A helical glutamate in the DUF6508 domain-containing protein from Rhodococcus stood out at this binding site, where two loops of the starting nanobody converged on it.

Target sequence: MGTELDDAPFIEAIDAMTPRDWEELRSLVSNLDSYSSSCARDDTAAAEASADLSVVGWAWDFLHDRGLIVPFDWPSWEGKAVLELSDPRPIGHASAADCLRYLTVSVRADRYVVGAFESYVEDGLMGSLLRRLLETTGNAS

Starting nanobody: QVQLQESGGGLVQAGGSLRLSCAVSGIRFNVRNVYWYRQAPGKQRELVAIILLFGFPEYADSAKGRFTISRDNTKNTVYLQMDNLKPEDTAVYYCNAIRQFRDYWGQGTQVTVSS

Backbone model:
Amino acid sequence: MGTELDDAPFIEAIDAMTPRDWEELRSLVSNLDSYSSSCARDDTAAAEASADLSVVGWAWDFLHDRGLIVPFDWPSWEGKAVLELSDPRPIGHASAADCLRYLTVSVRADRYVVGAFESYVEDGLMGSLLRRLLETTGNAS
Amino acid sequence: QVQLQESGGGLVQAGGSLRLSCAVSGIRFNVRNVYWYRQAPGKQRELVAIILLFGFPEYADSAKGRFTISRDNTKNTVYLQMDNLKPEDTAVYYCNAIRQFRDYWGQGTQVTVSS
């Protein structure tokens, strides 16, 4: 597969983030990590009912409201396998633009399976993606 | 957690058809990839069909052209339509899913194809 990737719209989206946006993202990542740790330790109905939808909604809204969901030809992109197979290994090598590509795919997954986005939050993949974004942009601290 | 329940097995004559169901239940209906396996007595469990989150269905060579895997997102159920059944299709059929890096298996449903 030889499809060339255009990073420009992703870099534009990143450049539009303000210091306050990055600060909010750091807080979101901390809350996502707490949530996914809770899911791994206790996956009973009670924990899921109470822990829940507010952090998933926050992640969803943040990504959309800050322009981090950037349209591209994701069905042709081989990197979609990270989300399809929940394979975290490529995340450690991801560029900032690829992080946004992964984030976009994670949102699009909900069109195929209701609750797919939520499942990425639960299993820690969303936290890993956003942490990598913070790292690649120099905003981890 | 995820629970998987197969149904739709039974006794059928060669050339006949069966439709297996894999009902996925749990607190959230969010299993992304589902696999059908089968195991005949005394043999190793073998993959039959896959339906992945984004990909087209994939089939083992023994199933191509005869079996069709599909998904109904509104019922959180995956189906295996098996047509033109042969005695060598006789096996216990299992659905399998992965969530939070753990395998989940159903109890299996028996398919018996008589000649």

That residue, target Glu84, met the binder's CDR1 and CDR2 loops, while arginines in CDR1 and CDR3 paired with target Glu118, Glu122 and Asp123. All structures and binding outcomes here were computed, and none was checked by experiment. Numbering runs sequentially along each chain, and every change was made in the binder.

## Round 1: CDR3

Ile98Leu altered a residue with no lasting contact, and Arg99Trp removed a salt bridge to target Glu122. Computed binding fell sharply. No reliable placement emerged, leaving the cause unclear.

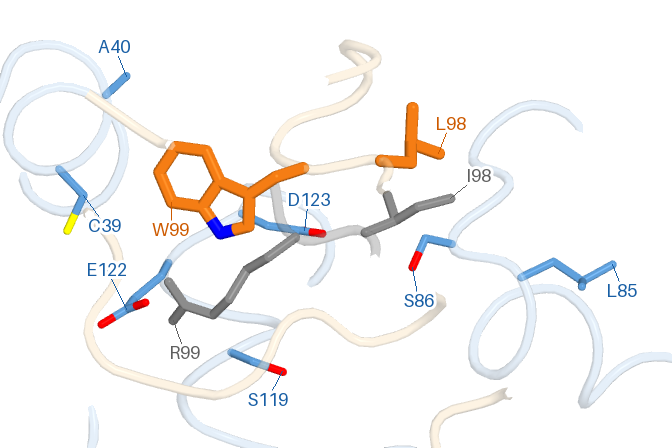
Arg99Trp and Ile98Leu near target Ser86 and Glu122, with old side chains gray, new ones orange and target residues blue. Throughout, dashed lines are the polar contacts of just the one model drawn; a bond that most other predictions lack is treated as absent in the text.

## Round 2: Positions 30 and 54

Asn30Phe replaced a residue grazing target Val113 and Val114, while Phe54Leu replaced a ring in the pocket formed by target Trp74, Val105, Ala109 and Tyr112. The pair was predicted to bind far more weakly. Without a dependable structure, neither change could be blamed.

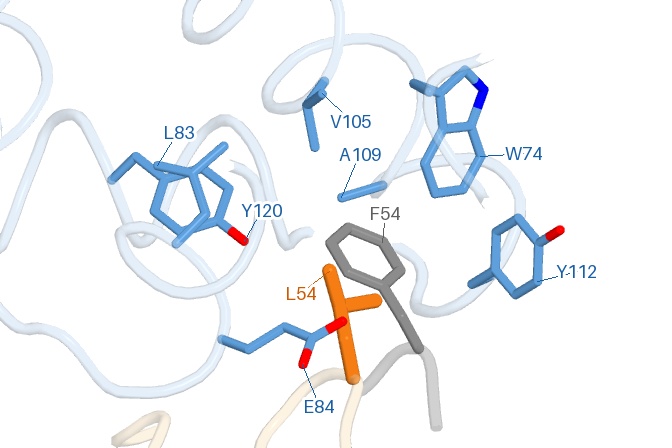
Phe54Leu among target Trp74, Ala109 and Tyr112.

## Round 3: Positions 55 and 99

Gly55Ile enlarged a residue whose backbone hydrogen-bonded to target Glu84, and Arg99Trp again removed the bridge to target Glu122. This was a poorer predicted binder, too uncertainly placed to show why.

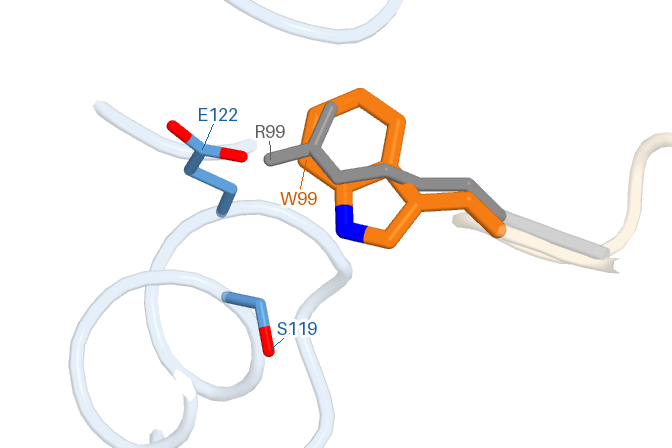
Arg99Trp, overlaid on the earlier pose, near target Ser119 and Glu122.

## Round 4: CDR1 and the pocket

Phe29Tyr altered a light contact with target Val114, and Phe54Trp enlarged the pocket ring. Arg32Leu removed hydrogen bonds to target Ser86 and Ser119 and a salt bridge to Asp123. Together they were predicted to weaken binding greatly. The geometry was unresolved, but leucine's inability to replace those polar bonds may have contributed.

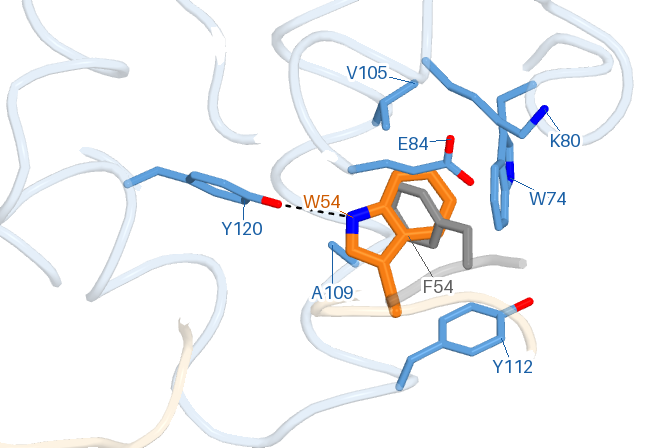
Phe54Trp among target Trp74, Val105 and Tyr112.

## Round 5: All three loops

Asn30Phe, Gly55Ile and Arg99Trp replaced residues beside target Val113, Glu84 and Glu122, respectively. Computed binding went up, making this the best design so far.

The nanobody shifted: Phe30 lay against target Val113, Gly115 and Ser119, Ile55 against target Glu84 with its backbone bond intact, and Trp99 across target Cys39, Ala40, Glu122 and Asp123. Binder Arg28 traded its salt bridge with target Glu122 for a backbone hydrogen bond. Each change had appeared in a losing combination, so the added packing probably depended on the new pose.

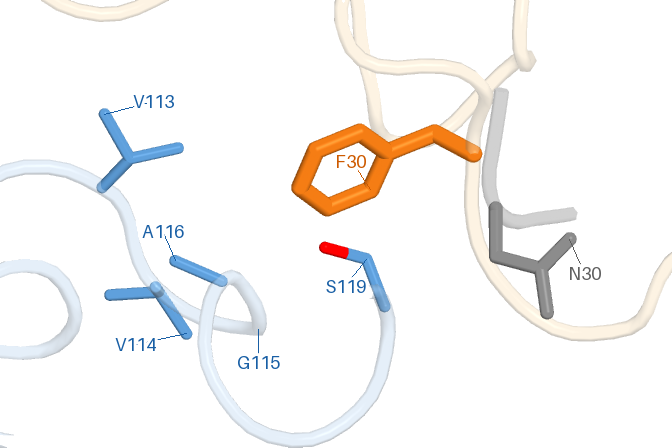
Asn30Phe near target Val113, Gly115 and Ser119, with the earlier binder overlaid on the variant's pose.

## Round 6: CDR1 aromatics

Phe29Met replaced a ring resting on target Glu118, Ser119 and Glu122; Tyr35Trp replaced one skimming target Leu85. The variant was predicted to bind more tightly, and both changes stayed. Met29 kept those contacts and added target Gly115, whereas Trp35 touched nothing consistently. Flexible methionine may have fitted the helix better, though it was not tested alone.

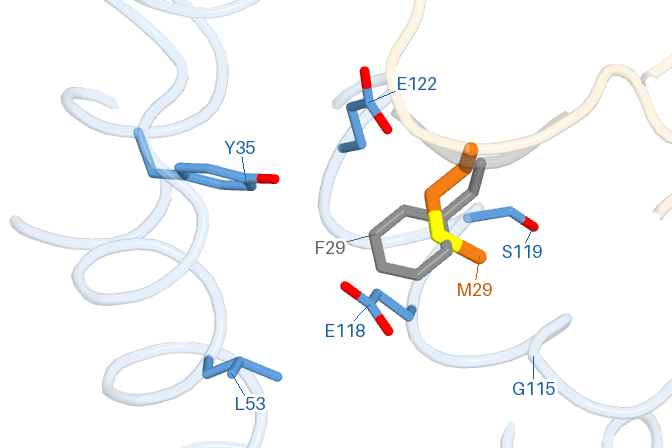
Phe29Met beside target Gly115, Glu118 and Glu122.

## Round 7: Positions 30, 54 and 100

Phe30Val shrank the residue on target Val113 and Gly115, Phe54His made the pocket ring polar, and Gln100Arg replaced a hydrogen-bond partner of the target backbone at Ser36 and Glu122. Predicted binding dropped steeply. No trustworthy complex resulted; reduced nonpolar contact was one possible cause.

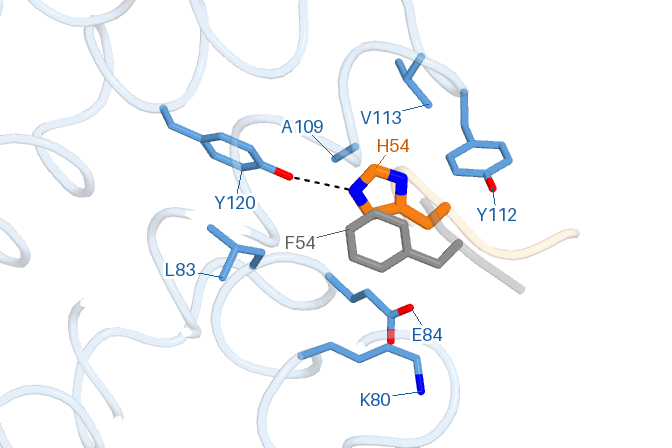
Phe54His near target Glu84, Ala109 and Tyr112.

## Round 8: Positions 53, 100 and 101

Leu53Glu charged a residue touching target Val113, Gln100Tyr replaced the backbone-binding amide, and Phe101Trp enlarged a ring on target Pro88, Gly124 and Leu125. The result was a much poorer predicted binder with no settled orientation. Repulsion from target Glu84 or crowding around CDR3 could have been responsible.

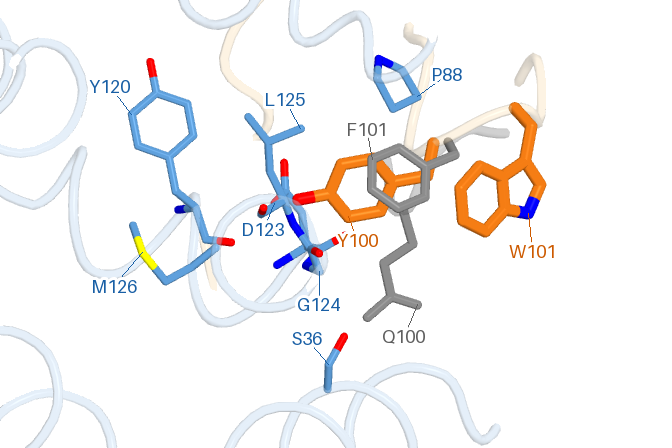
Gln100Tyr and Phe101Trp, overlaid on the earlier pose, near target Ser36, Pro88 and Leu125.

## Round 9: Hydroxyl side chains

Asn33Ser shortened a residue hydrogen-bonded to target Glu84 and Ser86, and Ile55Thr replaced one now only brushing Glu84. Computed binding was essentially unchanged, and neither was kept. Ser33 retained the bond to target Glu84's backbone, while Thr55 hydrogen-bonded to that glutamate, perhaps offsetting the lost serine contact.

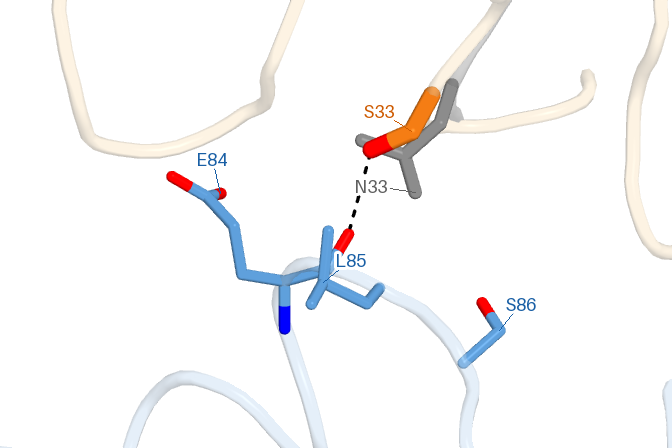
Asn33Ser beside target Glu84, Leu85 and Ser86.

## Round 10: Positions 32, 53 and 101

Arg32Leu removed the polar network around target Ser119 and Asp123, Leu53Ala trimmed the side chain on target Val113, and Phe101Trp enlarged the ring on target Pro88. These were predicted to diminish binding severely. Placement was uncertain, and Arg32Leu was again a plausible but unisolated cause.

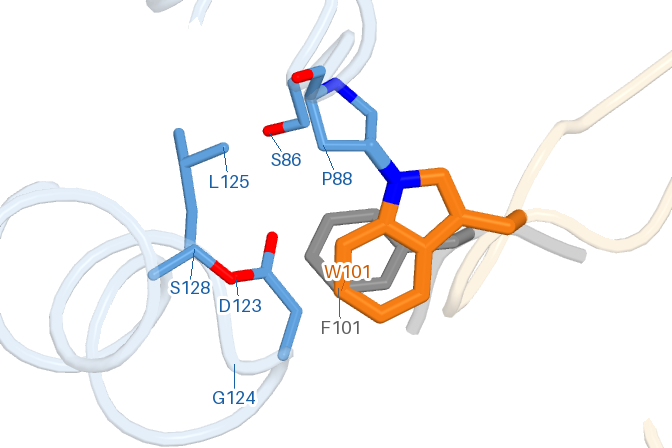
Phe101Trp near target Pro88, Gly124 and Leu125.

## Round 11: Lysine, proline and glycine

Arg28Lys changed a partner of target Tyr35 and Glu118, Leu53Pro a residue backbone-bonded to target Glu84, and Ile98Gly one lightly touching target Ser86. Computed binding went down sharply. Lys28 kept the salt bridge but lost target Tyr35. Pro53 still touched target Glu84, yet binder positions 53 and 54 lost their backbone bonds to it. Proline lacks an amide hydrogen and probably disrupted this grip.

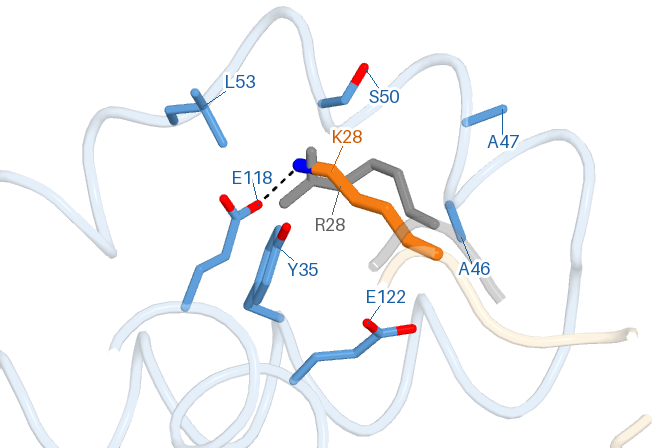
Arg28Lys near target Tyr35, Glu118 and Glu122.

## Round 12: Positions 28, 99 and 101

Arg28Ala removed the bridge to target Glu118, Trp99Asn the ring over target Glu122 and Asp123, and Phe101Glu the ring on target Pro88 and Leu125. Far weaker binding was predicted. No convincing arrangement remained, plausibly because packing was lost and the binder became more negative against an acidic surface.

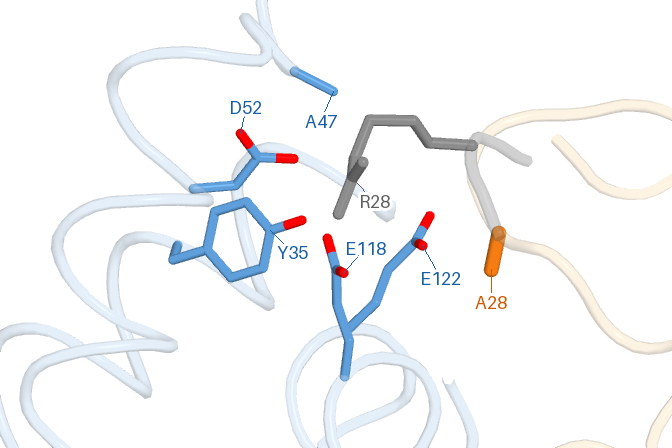
Arg28Ala, overlaid on the earlier pose, near target Tyr35 and Glu118.

## Round 13: Position 54

Phe54Leu alone replaced the ring contacting target Trp74, Leu83, Glu84, Val105, Ala109 and Tyr112. It was predicted to strengthen binding and was carried forward.

Leu54 touched only target Glu84 and Ala109, keeping the backbone bond. Elsewhere, binder Phe30 gained packing with target Ser119, and binder Arg32 with target Asp123. The smaller side chain may have let neighbouring residues settle. Round 2 had included the same change, so its setting apparently mattered.

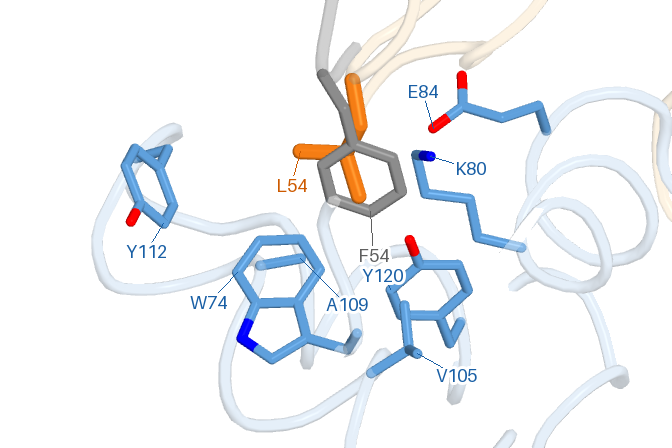
Phe54Leu among target Trp74, Glu84 and Ala109.

## Round 14: Positions 26, 30 and 53

Gly26Tyr enlarged a residue grazing target Cys39 and Asp43, while Phe30Ser and Leu53Phe replaced side chains resting on target Val113. The variant was predicted to bind much more weakly. In a shifted pose, Tyr26 hydrogen-bonded to target Cys39 and Arg41, and Phe53 reached target Ala116 and Tyr120. However, Ser30 made little contact and Met29 left target Gly115 and Glu118, losses that seemingly outweighed the gains.

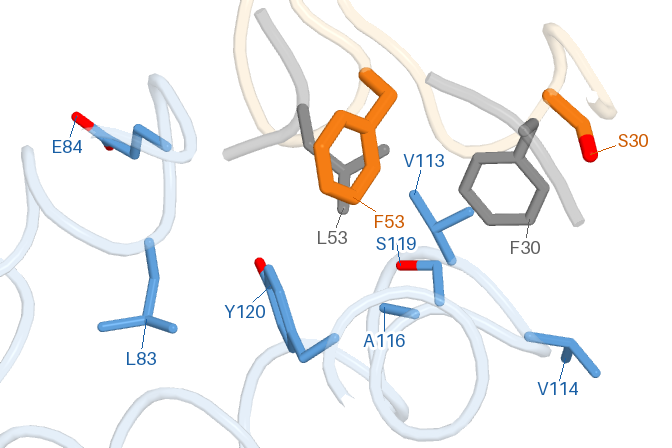
Leu53Phe and Phe30Ser near target Val113, Ala116 and Tyr120.

## Round 15: Positions 27 and 52

Ile27Asn altered a faint contact with target Glu122, and Leu52Pro a residue lying against target Glu84. Computed binding declined greatly. Both contacts persisted, but hydrogen bonds from binder Arg32 to target Ser119 and binder Asn33 to target Ser86 disappeared. Proline may have distorted CDR2 and its neighbours.

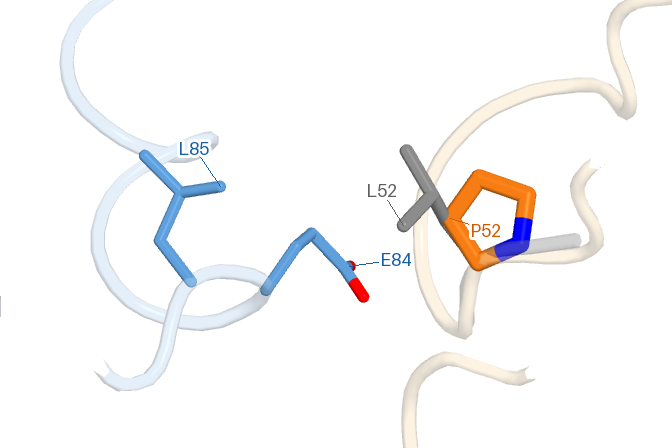
Leu52Pro beside target Glu84 and Leu85.

## Round 16: Positions 55 and 101

Ile55Leu reshaped a side chain on target Lys80, Ala81 and Glu84; Phe101Asn removed a ring spanning target Ser86, Pro88, Gly124, Leu125 and Ser128. The pair was predicted to diminish binding. Leu55 lost target Ala81 but bonded to Glu84 through its backbone, while Asn101 reached only target Pro88, probably the costlier difference.

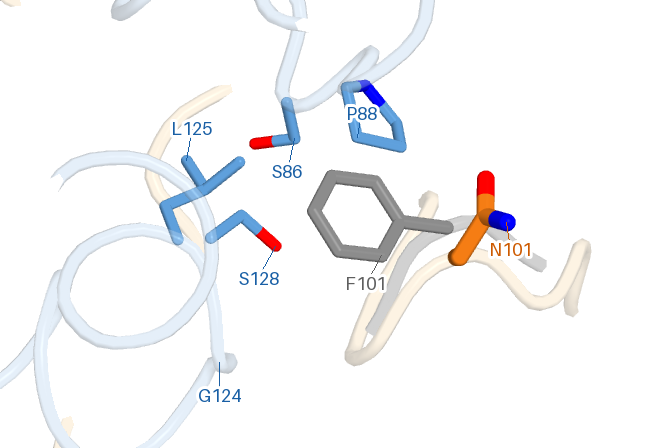
Phe101Asn near target Pro88, Gly124 and Leu125.

## Round 17: Positions 98 and 103

Ile98Leu changed a residue now resting on target Ser86, and Asp103Glu one without a stable contact. This was a better predicted binder, and both were kept. Leu98 added target Leu85, while Glu103 stayed unengaged. Target Ser86 exchanged hydrogen bonds with binder Arg32 and Asn33 for bonds with the backbone of binder Gln100 and Phe101. Leucine's different branching may have seated CDR3 closer, although the changes were not separated.

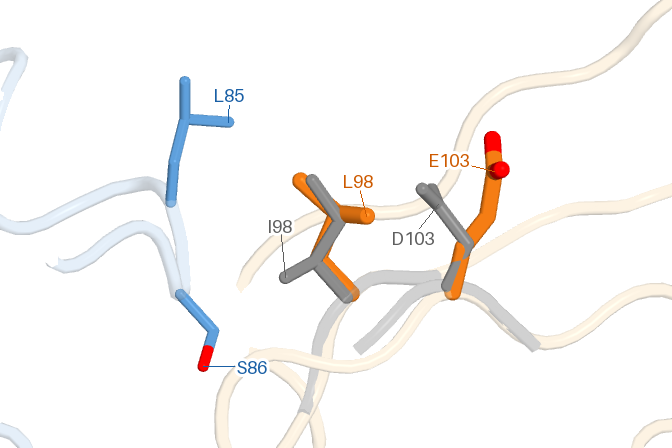
Ile98Leu and Asp103Glu with target Leu85 and Ser86.

## What the predictions favored

Round 17 produced the best design overall, a far better predicted binder than the start. It carried Phe29Met, Asn30Phe, Tyr35Trp, Phe54Leu, Gly55Ile, Ile98Leu, Arg99Trp and Asp103Glu.

Final nanobody: QVQLQESGGGLVQAGGSLRLSCAVSGIRMFVRNVWWYRQAPGKQRELVAIILLLIFPEYADSAKGRFTISRDNTKNTVYLQMDNLKPEDTAVYYCNALWQFREYWGQGTQVTVSS

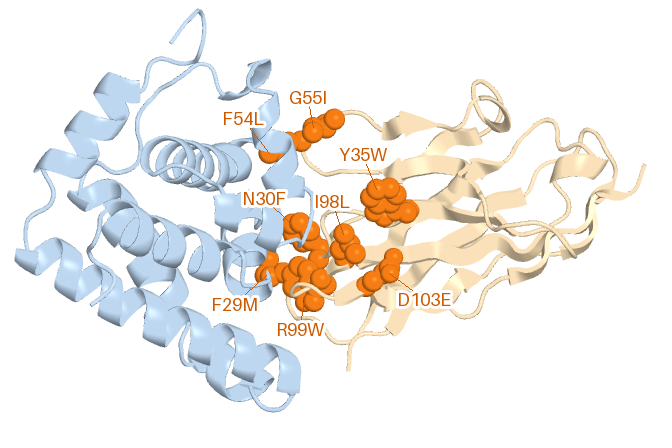
The final complex, with the target pale blue, the binder pale orange and side chains differing from the start as orange spheres.

In CDR1, the predictions favored arginines at 28 and 32 facing target Glu118 and Asp123, with flexible Met29 and aromatic Phe30 covering target Gly115 and Ser119. In CDR2, they favored aliphatic side chains at 52 through 55 and a backbone free to hydrogen-bond to target Glu84. In CDR3, they favored Leu98 against target Leu85, Trp99 over target Glu122 and Asp123, polar Gln100 bonding to the target backbone, and Phe101 on target Pro88 and Leu125.

Combinations that put proline into CDR2, removed the CDR1 arginines, added acidic residues at the interface or shrank the rings at binder positions 30 and 101 were disfavored. Only Phe54Leu was tested alone, so the other preferences remain inferences from grouped changes.